Tuning a minibinder against a Cytophagales DNA repair ATPase

The target is a DNA repair ATPase from Cytophagales, or possibly one domain of it.

Target sequence: MKRGVLFSLLLMLATTVTSFAQKSPVDETDMAIKGIPRKGQRVSMQLDSKRVEDSWKKQLDEQFGSKVKADKGVYTMDGVVIEAVAKTPVRVISKVDAVPTGTTVWWSIDLGNAYLSKDATPVQWKAAEGYLKDFARKLYREDLALQVSSAENALVKSQDNHMAVIAKADAIKKDIEKNKVRKVEIQQQLAQNAAELQQFNNQVDLNLKEQEAARADIVNMRVALEAVKERMNKIE

The starting binder has 72 residues in four helices: SRFRERLQRIFSKFVALFELSGDDGDRREVQELFQKFVRLFERYSSGGSPEFRELIESFRTSSFLDYFRRSQ

The predicted pose of the binder on its target:
Amino acid sequence: MKRGVLFSLLLMLATTVTSFAQKSPVDETDMAIKGIPRKGQRVSMQLDSKRVEDSWKKQLDEQFGSKVKADKGVYTMDGVVIEAVAKTPVRVISKVDAVPTGTTVWWSIDLGNAYLSKDATPVQWKAAEGYLKDFARKLYREDLALQVSSAENALVKSQDNHMAVIAKADAIKKDIEKNKVRKVEIQQQLAQNAAELQQFNNQVDLNLKEQEAARADIVNMRVALEAVKERMNKIE
Amino acid sequence: SRFRERLQRIFSKFVALFELSGDDGDRREVQELFQKFVRLFERYSSGGSPEFRELIESFRTSSFLDYFRRSQ
Repeated sequence: MKRGVLFSLLLMLATTVTSFAQKSPVDETDMAIKGIPRKGQRVSMQLDSKRVEDSWKKQLDEQFGSKVKADKGVYTMDGVVIEAVAKTPVRVISKVDAVPTGTTVWWSIDLGNAYLSKDATPVQWKAAEGYLKDFARKLYREDLALQVSSAENALVKSQDNHMAVIAKADAIKKDIEKNKVRKVEIQQQLAQNAAELQQFNNQVDLNLKEQEAARADIVNMRVALEAVKERMNKIE
Repeated sequence: SRFRERLQRIFSKFVALFELSGDDGDRREVQELFQKFVRLFERYSSGGSPEFRELIESFRTSSFLDYFRRSQ
């Protein structure tokens, strides 16, 4: 990564962080559930919607058990107690939605005498806000810890690969030296083969001379034989 | 670029987590996690310039988050 890119990235990150750092992730939002508008409270998270919904469902199931009814992504809890919000049973409707910037978790809480709202039930609203903030904080912590761990693992793997590539370089160096030794051995064998061929050519030349001498000896013996035959005939 | 966008999302998540953390202990833990991330990023980009090291140092201290908060 080039220095200019890193500096520009820092300036851009600072601008982005400024834009987000001053906003509460929890707001008051009405939502229509099965066509019925309901006052509610929403927390927004820059996290994967499947993971957020799985975690939210798990948390609701752990806290409220069989009272949690799920139908097409809408969670209904009748007669549940959320101690921080109210000492008496309440009705909760909740929905998790994917949005372009991440995920929202929304809930509407019917306290019996009023729906949870910022104006009508400010103390209970603040307590419920805390619940949603704690959920979001847990998930952000988990997500960031996983990203740090994943980056650490990737670095370790990169370091291991680097060491493996160096080891391969050493192995190739050894193979080059073996190849050089083999080349010398082959050159020596070729020299021996050439010397043997020359020796055989010399032997052919010697054999040709021996053949000539043998032919000449036959001729000489024939001459000598004829001379002996000629002497024997004169005796009368 | 994809790498720049990924870093922006990660930093945005650190800010979100920091703002959700109410007490000084929780906030300190977030700063420590952020500093660990910055150190890994520095090591991943090994061979960096003095300018890069200054940028990483600014991330490593809490002053970046304090400056950002005050700058609104």

The site includes a greasy helix near the target's N terminus, loop residues such as Pro25 and Gln46, and a helical stretch from Lys133 to Leu155 that mixes charged and hydrophobic side chains.

Every structure and binding change here is a computer prediction, not a measurement. Each mutant is built on the best design so far, the incumbent, and compared with it. Mutated residues are always the binder's, and the partners they touch are the target's.

What comes of changing phenylalanine 3 to glutamate, glutamine 8 to arginine and phenylalanine 68 to alanine? Phe3 has no steady partner, Gln8 rests on Leu13, and Phe68 covers Val17, Thr18 and Ala21. The mutant is computed to be neutral. The binder shifts and no new side chain holds a contact, so the lost packing seems dispensable.

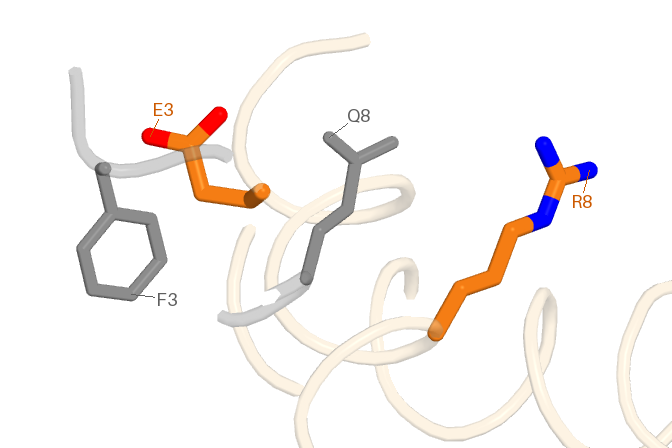
Arg8 and Glu3, with the old binder overlaid and no target residue near enough to draw; close-ups show old side chains gray, new ones orange and target residues blue. Only one of the repeated predictions is pictured each time, with dashes for its possible hydrogen bonds; the text counts only contacts that most of the models share.

How about phenylalanine 3 to isoleucine, aspartate 26 to tryptophan and leucine 40 to glutamate? Phe3 is free of the target, Asp26 forms a salt bridge with Arg137, and Leu40 lies against Glu152. This set is computed to be unfavorable. Trp26 packs on Arg137 and Arg141, but Glu40 sits near the like-charged Glu152, and binder Leu33 loses Leu144 and Val148. Repulsion may contribute, as may the missing salt bridge.

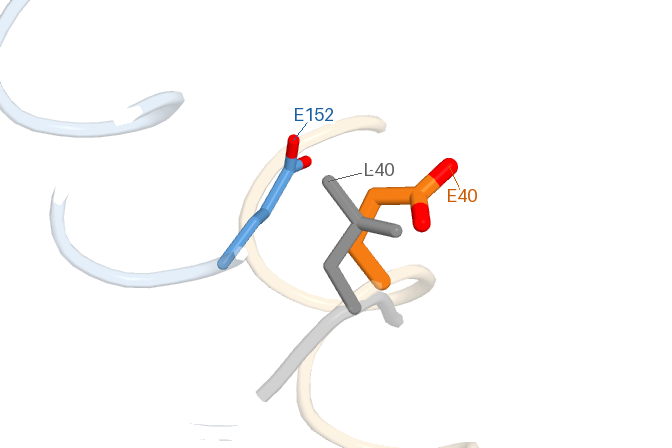
Leucine 40 to glutamate beside target Glu152, with the old binder overlaid.

What if phenylalanine 37, which touches Val148, goes to tyrosine, and leucine 55, which touches Phe7 and Leu10, to glutamate? The computed effect is neutral. Tyr37 keeps a ring on Val148, while Glu55 makes no lasting contact, suggesting that the leucine's packing matters little.

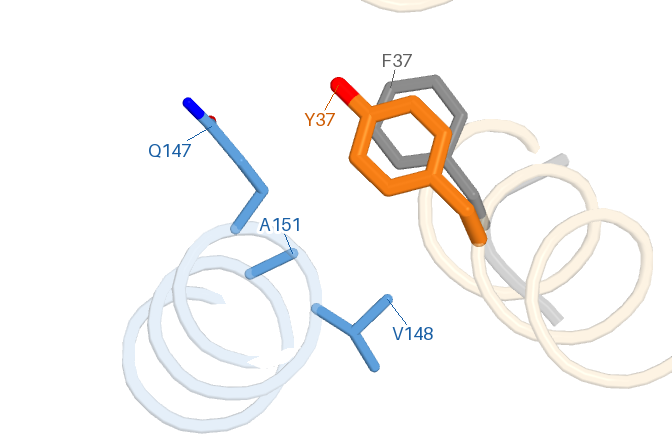
Phenylalanine 37 to tyrosine, with target Gln147, Val148 and Ala151.

Where do leucine 17 to glycine, serine 49 to aspartate and glutamate 51 to leucine lead? Leu17 nestles among Arg137, Tyr140, Arg141 and Leu144, Ser49 has no regular partner, and Glu51 grazes Arg3. The result is computed to be strongly unfavorable, and the binder cannot be placed reliably. Gly17 is the likeliest culprit, since glycine would empty that niche and tends to loosen helices.

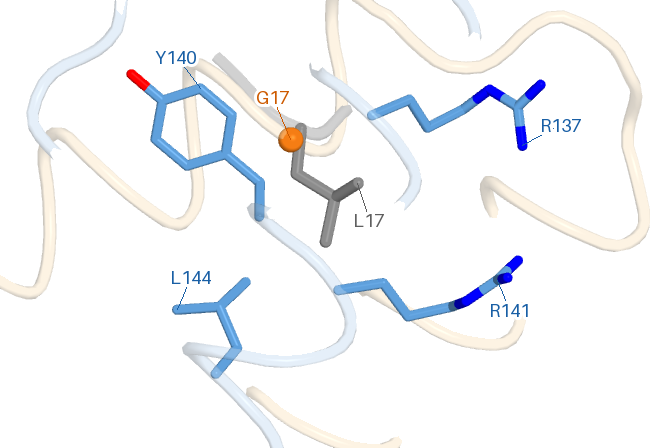
Leucine 17 to glycine, with target Arg137, Tyr140, Arg141 and Leu144.

And glutamate 51 to arginine with phenylalanine 52 to tyrosine? Glu51 brushes Arg3, and Phe52 leans on Leu6. The pair is computed to make little difference. Neither replacement holds on to the target, so this end of the binder's third helix appears peripheral.

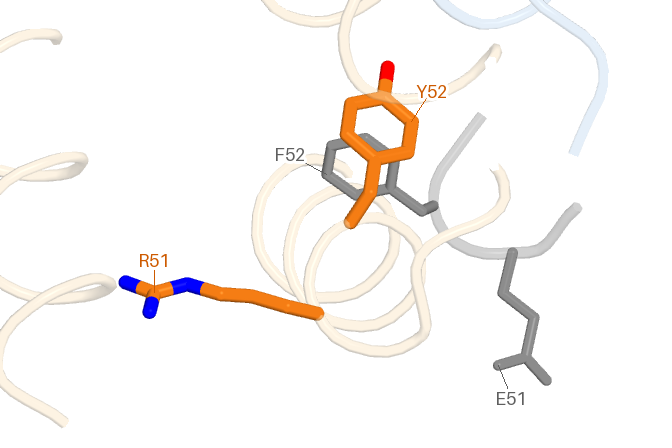
Arg51 and Tyr52, with the old binder overlaid and no target residue within drawing range.

What follows from lysine 13 to arginine and leucine 40 to alanine? Lys13 lies along Tyr140 and Leu144 and pairs with Asp143, while Leu40 meets Glu152. The mutant is computed to be level with the incumbent. Arg13 retains those contacts, reaches Leu47 and hydrogen-bonds to the Gln46 backbone, and Ala40 touches Ala151 and Glu152. Binder Lys36 loses its salt bridge to Glu152, so gains and losses may cancel.

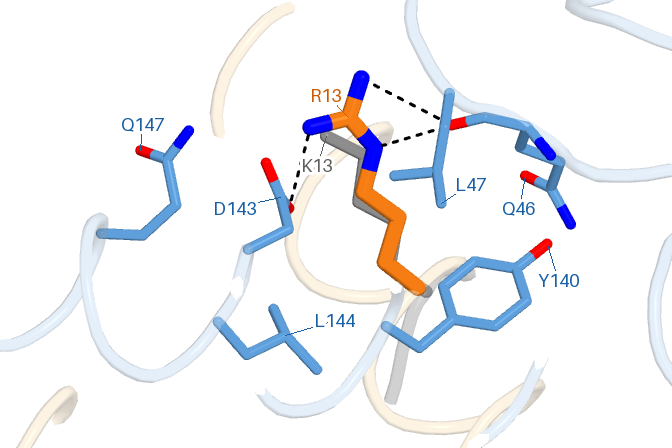
Lysine 13 to arginine, with target Gln46, Leu47, Tyr140 and Asp143.

How do lysine 13 to phenylalanine, leucine 33 to arginine and glutamate 51 to methionine fare? Lys13 bridges to Asp143, Leu33 covers Leu144 and Val148, and Glu51 skims Arg3. Together they are computed to be unfavorable. Phe13 packs in the lysine's place but cannot pair with the acid, and Arg33 brings positive charge close to Arg141. Either mismatch could be responsible.

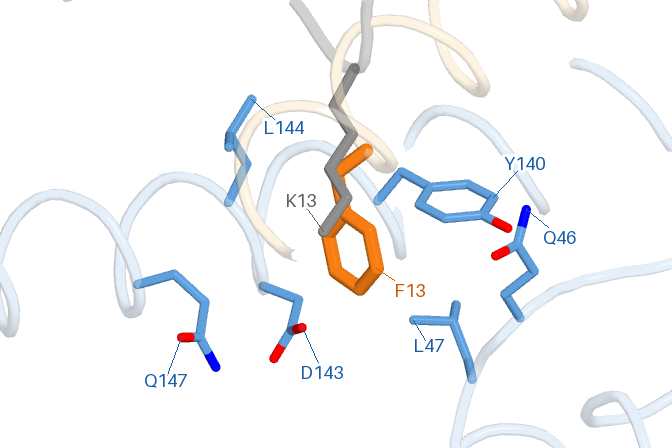
Lysine 13 to phenylalanine, with target Leu47, Tyr140, Asp143 and Leu144.

What about valine 15 to aspartate, alanine 16 to valine and leucine 20 to phenylalanine? Val15 touches Val17, Ala16 touches Tyr140, and Leu20 fits among Pro25, Lys133, Ala136, Arg137 and Tyr140. The combination is computed to be highly unfavorable. Val16 and Phe20 keep their partners, but Asp15 merely grazes Gln22, and the binder's bonds from Ser12 to Gln46 and Lys36 to Glu152 vanish. Added bulk may displace the helix, or aspartate may suit a greasy spot poorly.

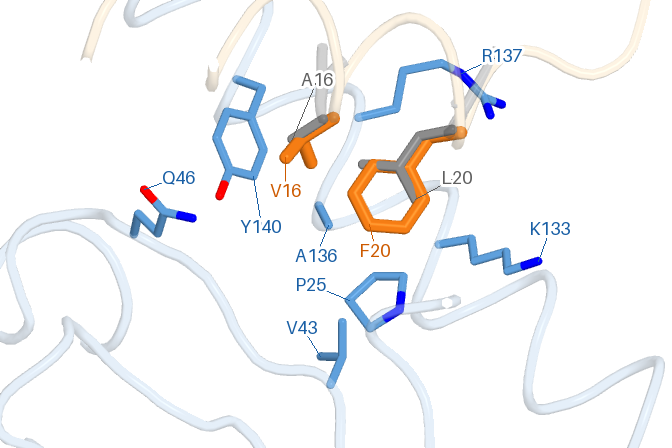
Leucine 20 to phenylalanine and alanine 16 to valine, with target Pro25, Lys133, Arg137 and Tyr140.

What happens with phenylalanine 52 to isoleucine, serine 71 to histidine and glutamine 72 to asparagine? Phe52 contacts Leu6, Ser71 has no steady partner, and Gln72 brushes Thr18 and Gln22. These are computed to be neutral. Ile52 only skims Leu6 and Asn72 only skims Ala21, consistent with marginal roles.

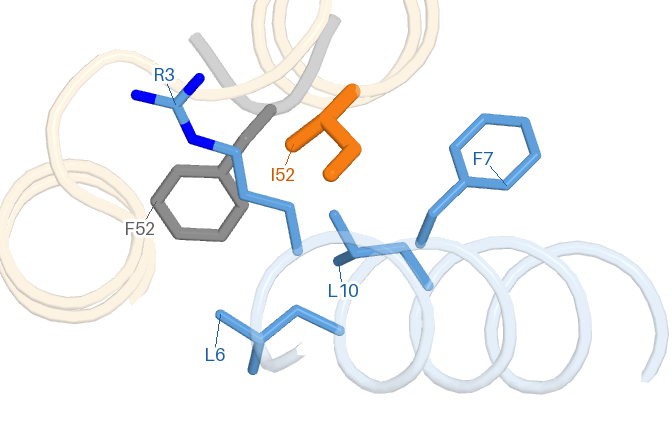
Phenylalanine 52 to isoleucine, with target Arg3, Leu6, Phe7 and Leu10.

What do phenylalanine 11 to leucine, lysine 13 to serine and phenylalanine 37 to methionine do? The old residues meet Leu13, the patch around Asp143, and Val148, respectively. The computed outcome is strongly unfavorable. Leu11 hardly reaches Leu13, Ser13 trades the salt bridge for a hydrogen bond, and Met37 loses Val148, as do binder Leu33 and Lys36. Shrinking three contact residues together probably leaves the interface underpacked.

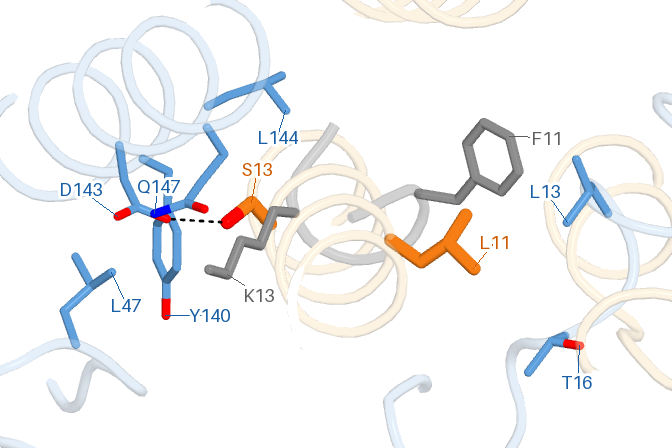
Lysine 13 to serine and phenylalanine 11 to leucine, with target Leu13, Tyr140, Asp143 and Leu144.

How does the design respond to isoleucine 10 to leucine, leucine 17 to glutamate and leucine 40 to glutamate? Ile10 touches Gln147, Leu17 fills the niche by Tyr140, and Leu40 meets Glu152. This mutant is computed to be very unfavorable, with no trustworthy binding position. Despite the flanking arginines, Glu17 may be too polar for Tyr140 and Leu144, and Glu40 could again repel Glu152.

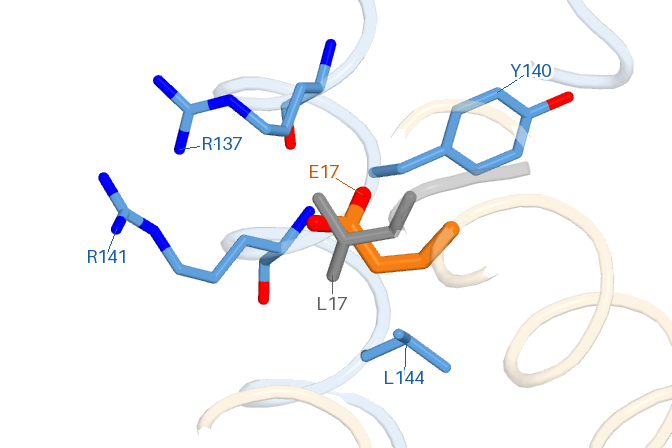
Leucine 17 to glutamate, with target Arg137, Tyr140, Arg141 and Leu144.

What of glutamine 8 to arginine with serine 49 to proline? Gln8 rests on Leu13, and Ser49 sits in a loop without a steady partner. They are computed to be neutral. Neither new residue engages the target, again suggesting that Gln8's contact is expendable.

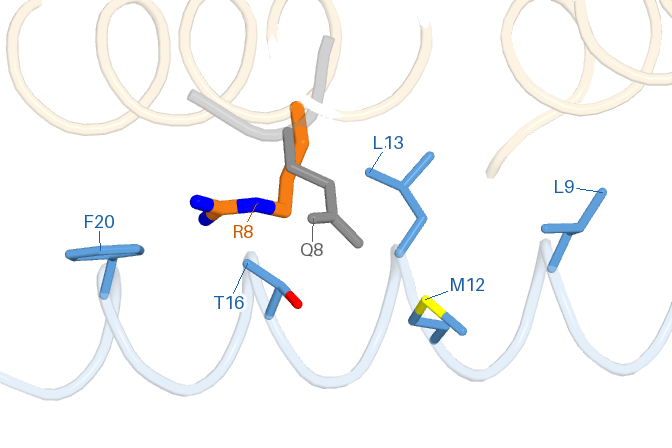
Glutamine 8 to arginine, with target Leu9, Met12 and Leu13.

What results from leucine 17 to tyrosine and aspartate 26 to glutamine? Leu17 contacts Arg137, Tyr140, Arg141 and Leu144, and Asp26 pairs with Arg137. The change is computed to be favorable, and this mutant becomes the incumbent. Tyr17 keeps the same partners, while Gln26 packs on Arg137 without a salt bridge. An aromatic ring plausibly fills the niche better and suits the arginines, though the two mutations cannot be credited separately.

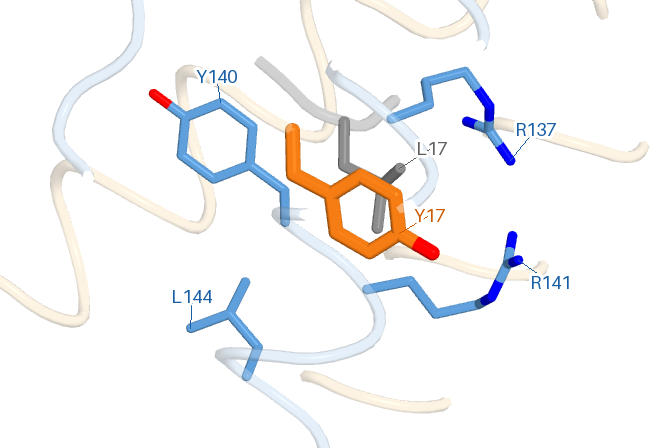
Leucine 17 to tyrosine, with target Arg137, Tyr140, Arg141 and Leu144.

On that background, what about serine 12 to glycine, lysine 13 to arginine and lysine 36 to arginine? Ser12 hydrogen-bonds to Gln46, Lys13 pairs with Asp143, and Lys36 lies on Val148 and pairs with Glu152. The trio is computed to be neutral. Both arginines preserve the salt bridges, and Arg13's bond to the Gln46 backbone may offset the one Gly12 gives up.

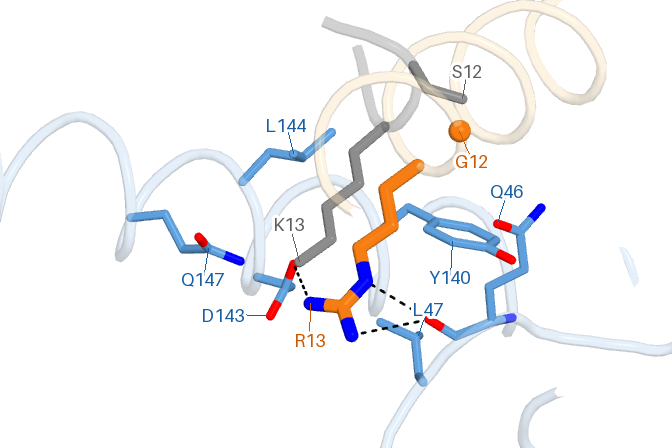
Lysine 13 to arginine and serine 12 to glycine, with target Gln46, Tyr140 and Asp143.

And phenylalanine 18 to leucine, lysine 36 to arginine and arginine 43 to glutamine? Phe18 has no steady partner, Lys36 meets Val148 and Glu152, and Arg43 touches Leu155. This set is computed to be favorable, and all three are carried forward. Arg36 keeps its contacts and adds a hydrogen bond to Ser149, Gln43 stays on Leu155, and Leu18 remains off the target. The extra bond may help, but Arg36 also appeared in the preceding neutral mutant, so its neighbors may matter.

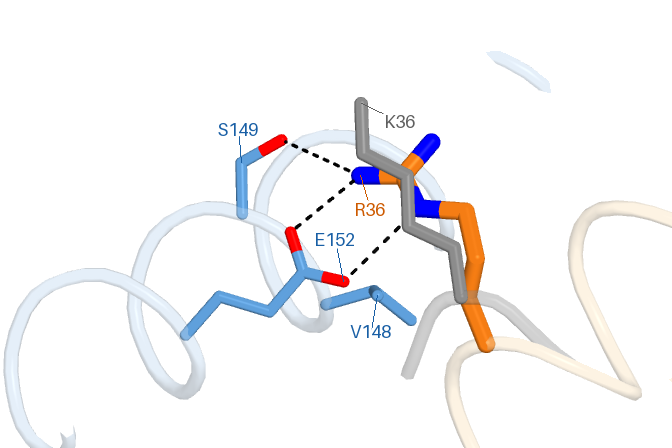
Lysine 36 to arginine, with target Val148, Ser149 and Glu152.

What do leucine 65 to lysine and phenylalanine 68 to leucine bring? In the current incumbent, neither old residue steadily touches the target. The pair is computed to be neutral, probably because the replacements also stay clear of it.

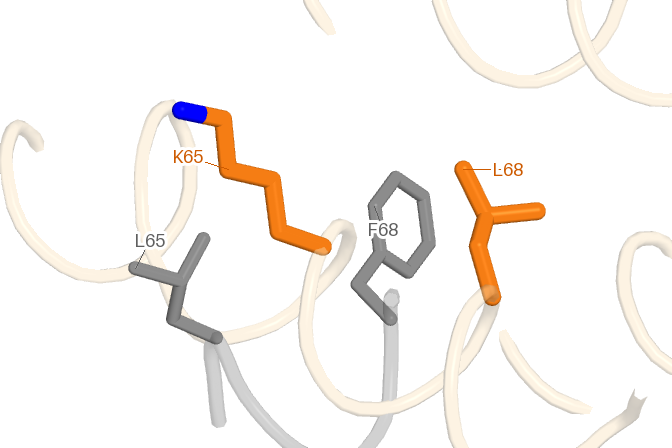
Lys65 and Leu68, with the old binder overlaid and no target residue close enough to show.

The best design carries Tyr17, Leu18, Gln26, Arg36 and Gln43. It is predicted to bind better than the start, through a confidently modelled interface.

Final sequence: SRFRERLQRIFSKFVAYLELSGDDGQRREVQELFQRFVRLFEQYSSGGSPEFRELIESFRTSSFLDYFRRSQ

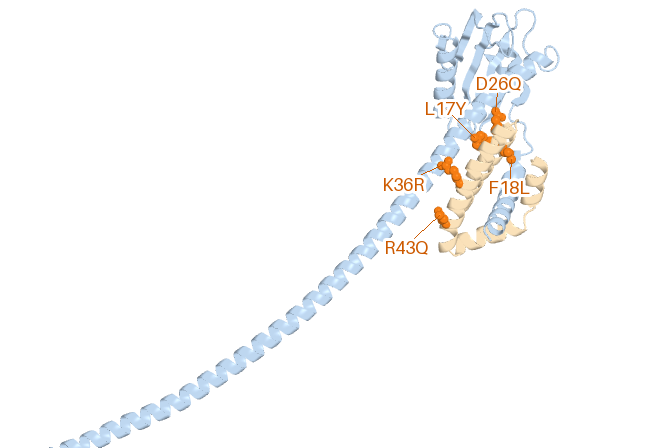
The final complex, with the target pale blue, the binder pale orange and mutated side chains as orange spheres.

The predictions favor a binder whose first two helices grip the target from Lys133 to Leu155. Binder position 17 suits a large hydrophobic or aromatic residue, with tyrosine preferred when accompanied by Gln26. Position 13 suits lysine or arginine facing Asp143, and position 36 a positive side chain facing Glu152. Around these, the predictions favor keeping the binder's Ala16 and Leu20 against target Tyr140, Leu33 and an aromatic residue at 37 against Val148, and Phe11 against Leu13. Binder positions 8, 52, 55 and 68 appear forgiving.

The patterns to avoid, all inferred from combined mutations, are glycine or glutamate at 17, glutamate at 40, arginine at 33, loss of the positive charge at 13, and aspartate at 15 alongside extra bulk at 16 and 20.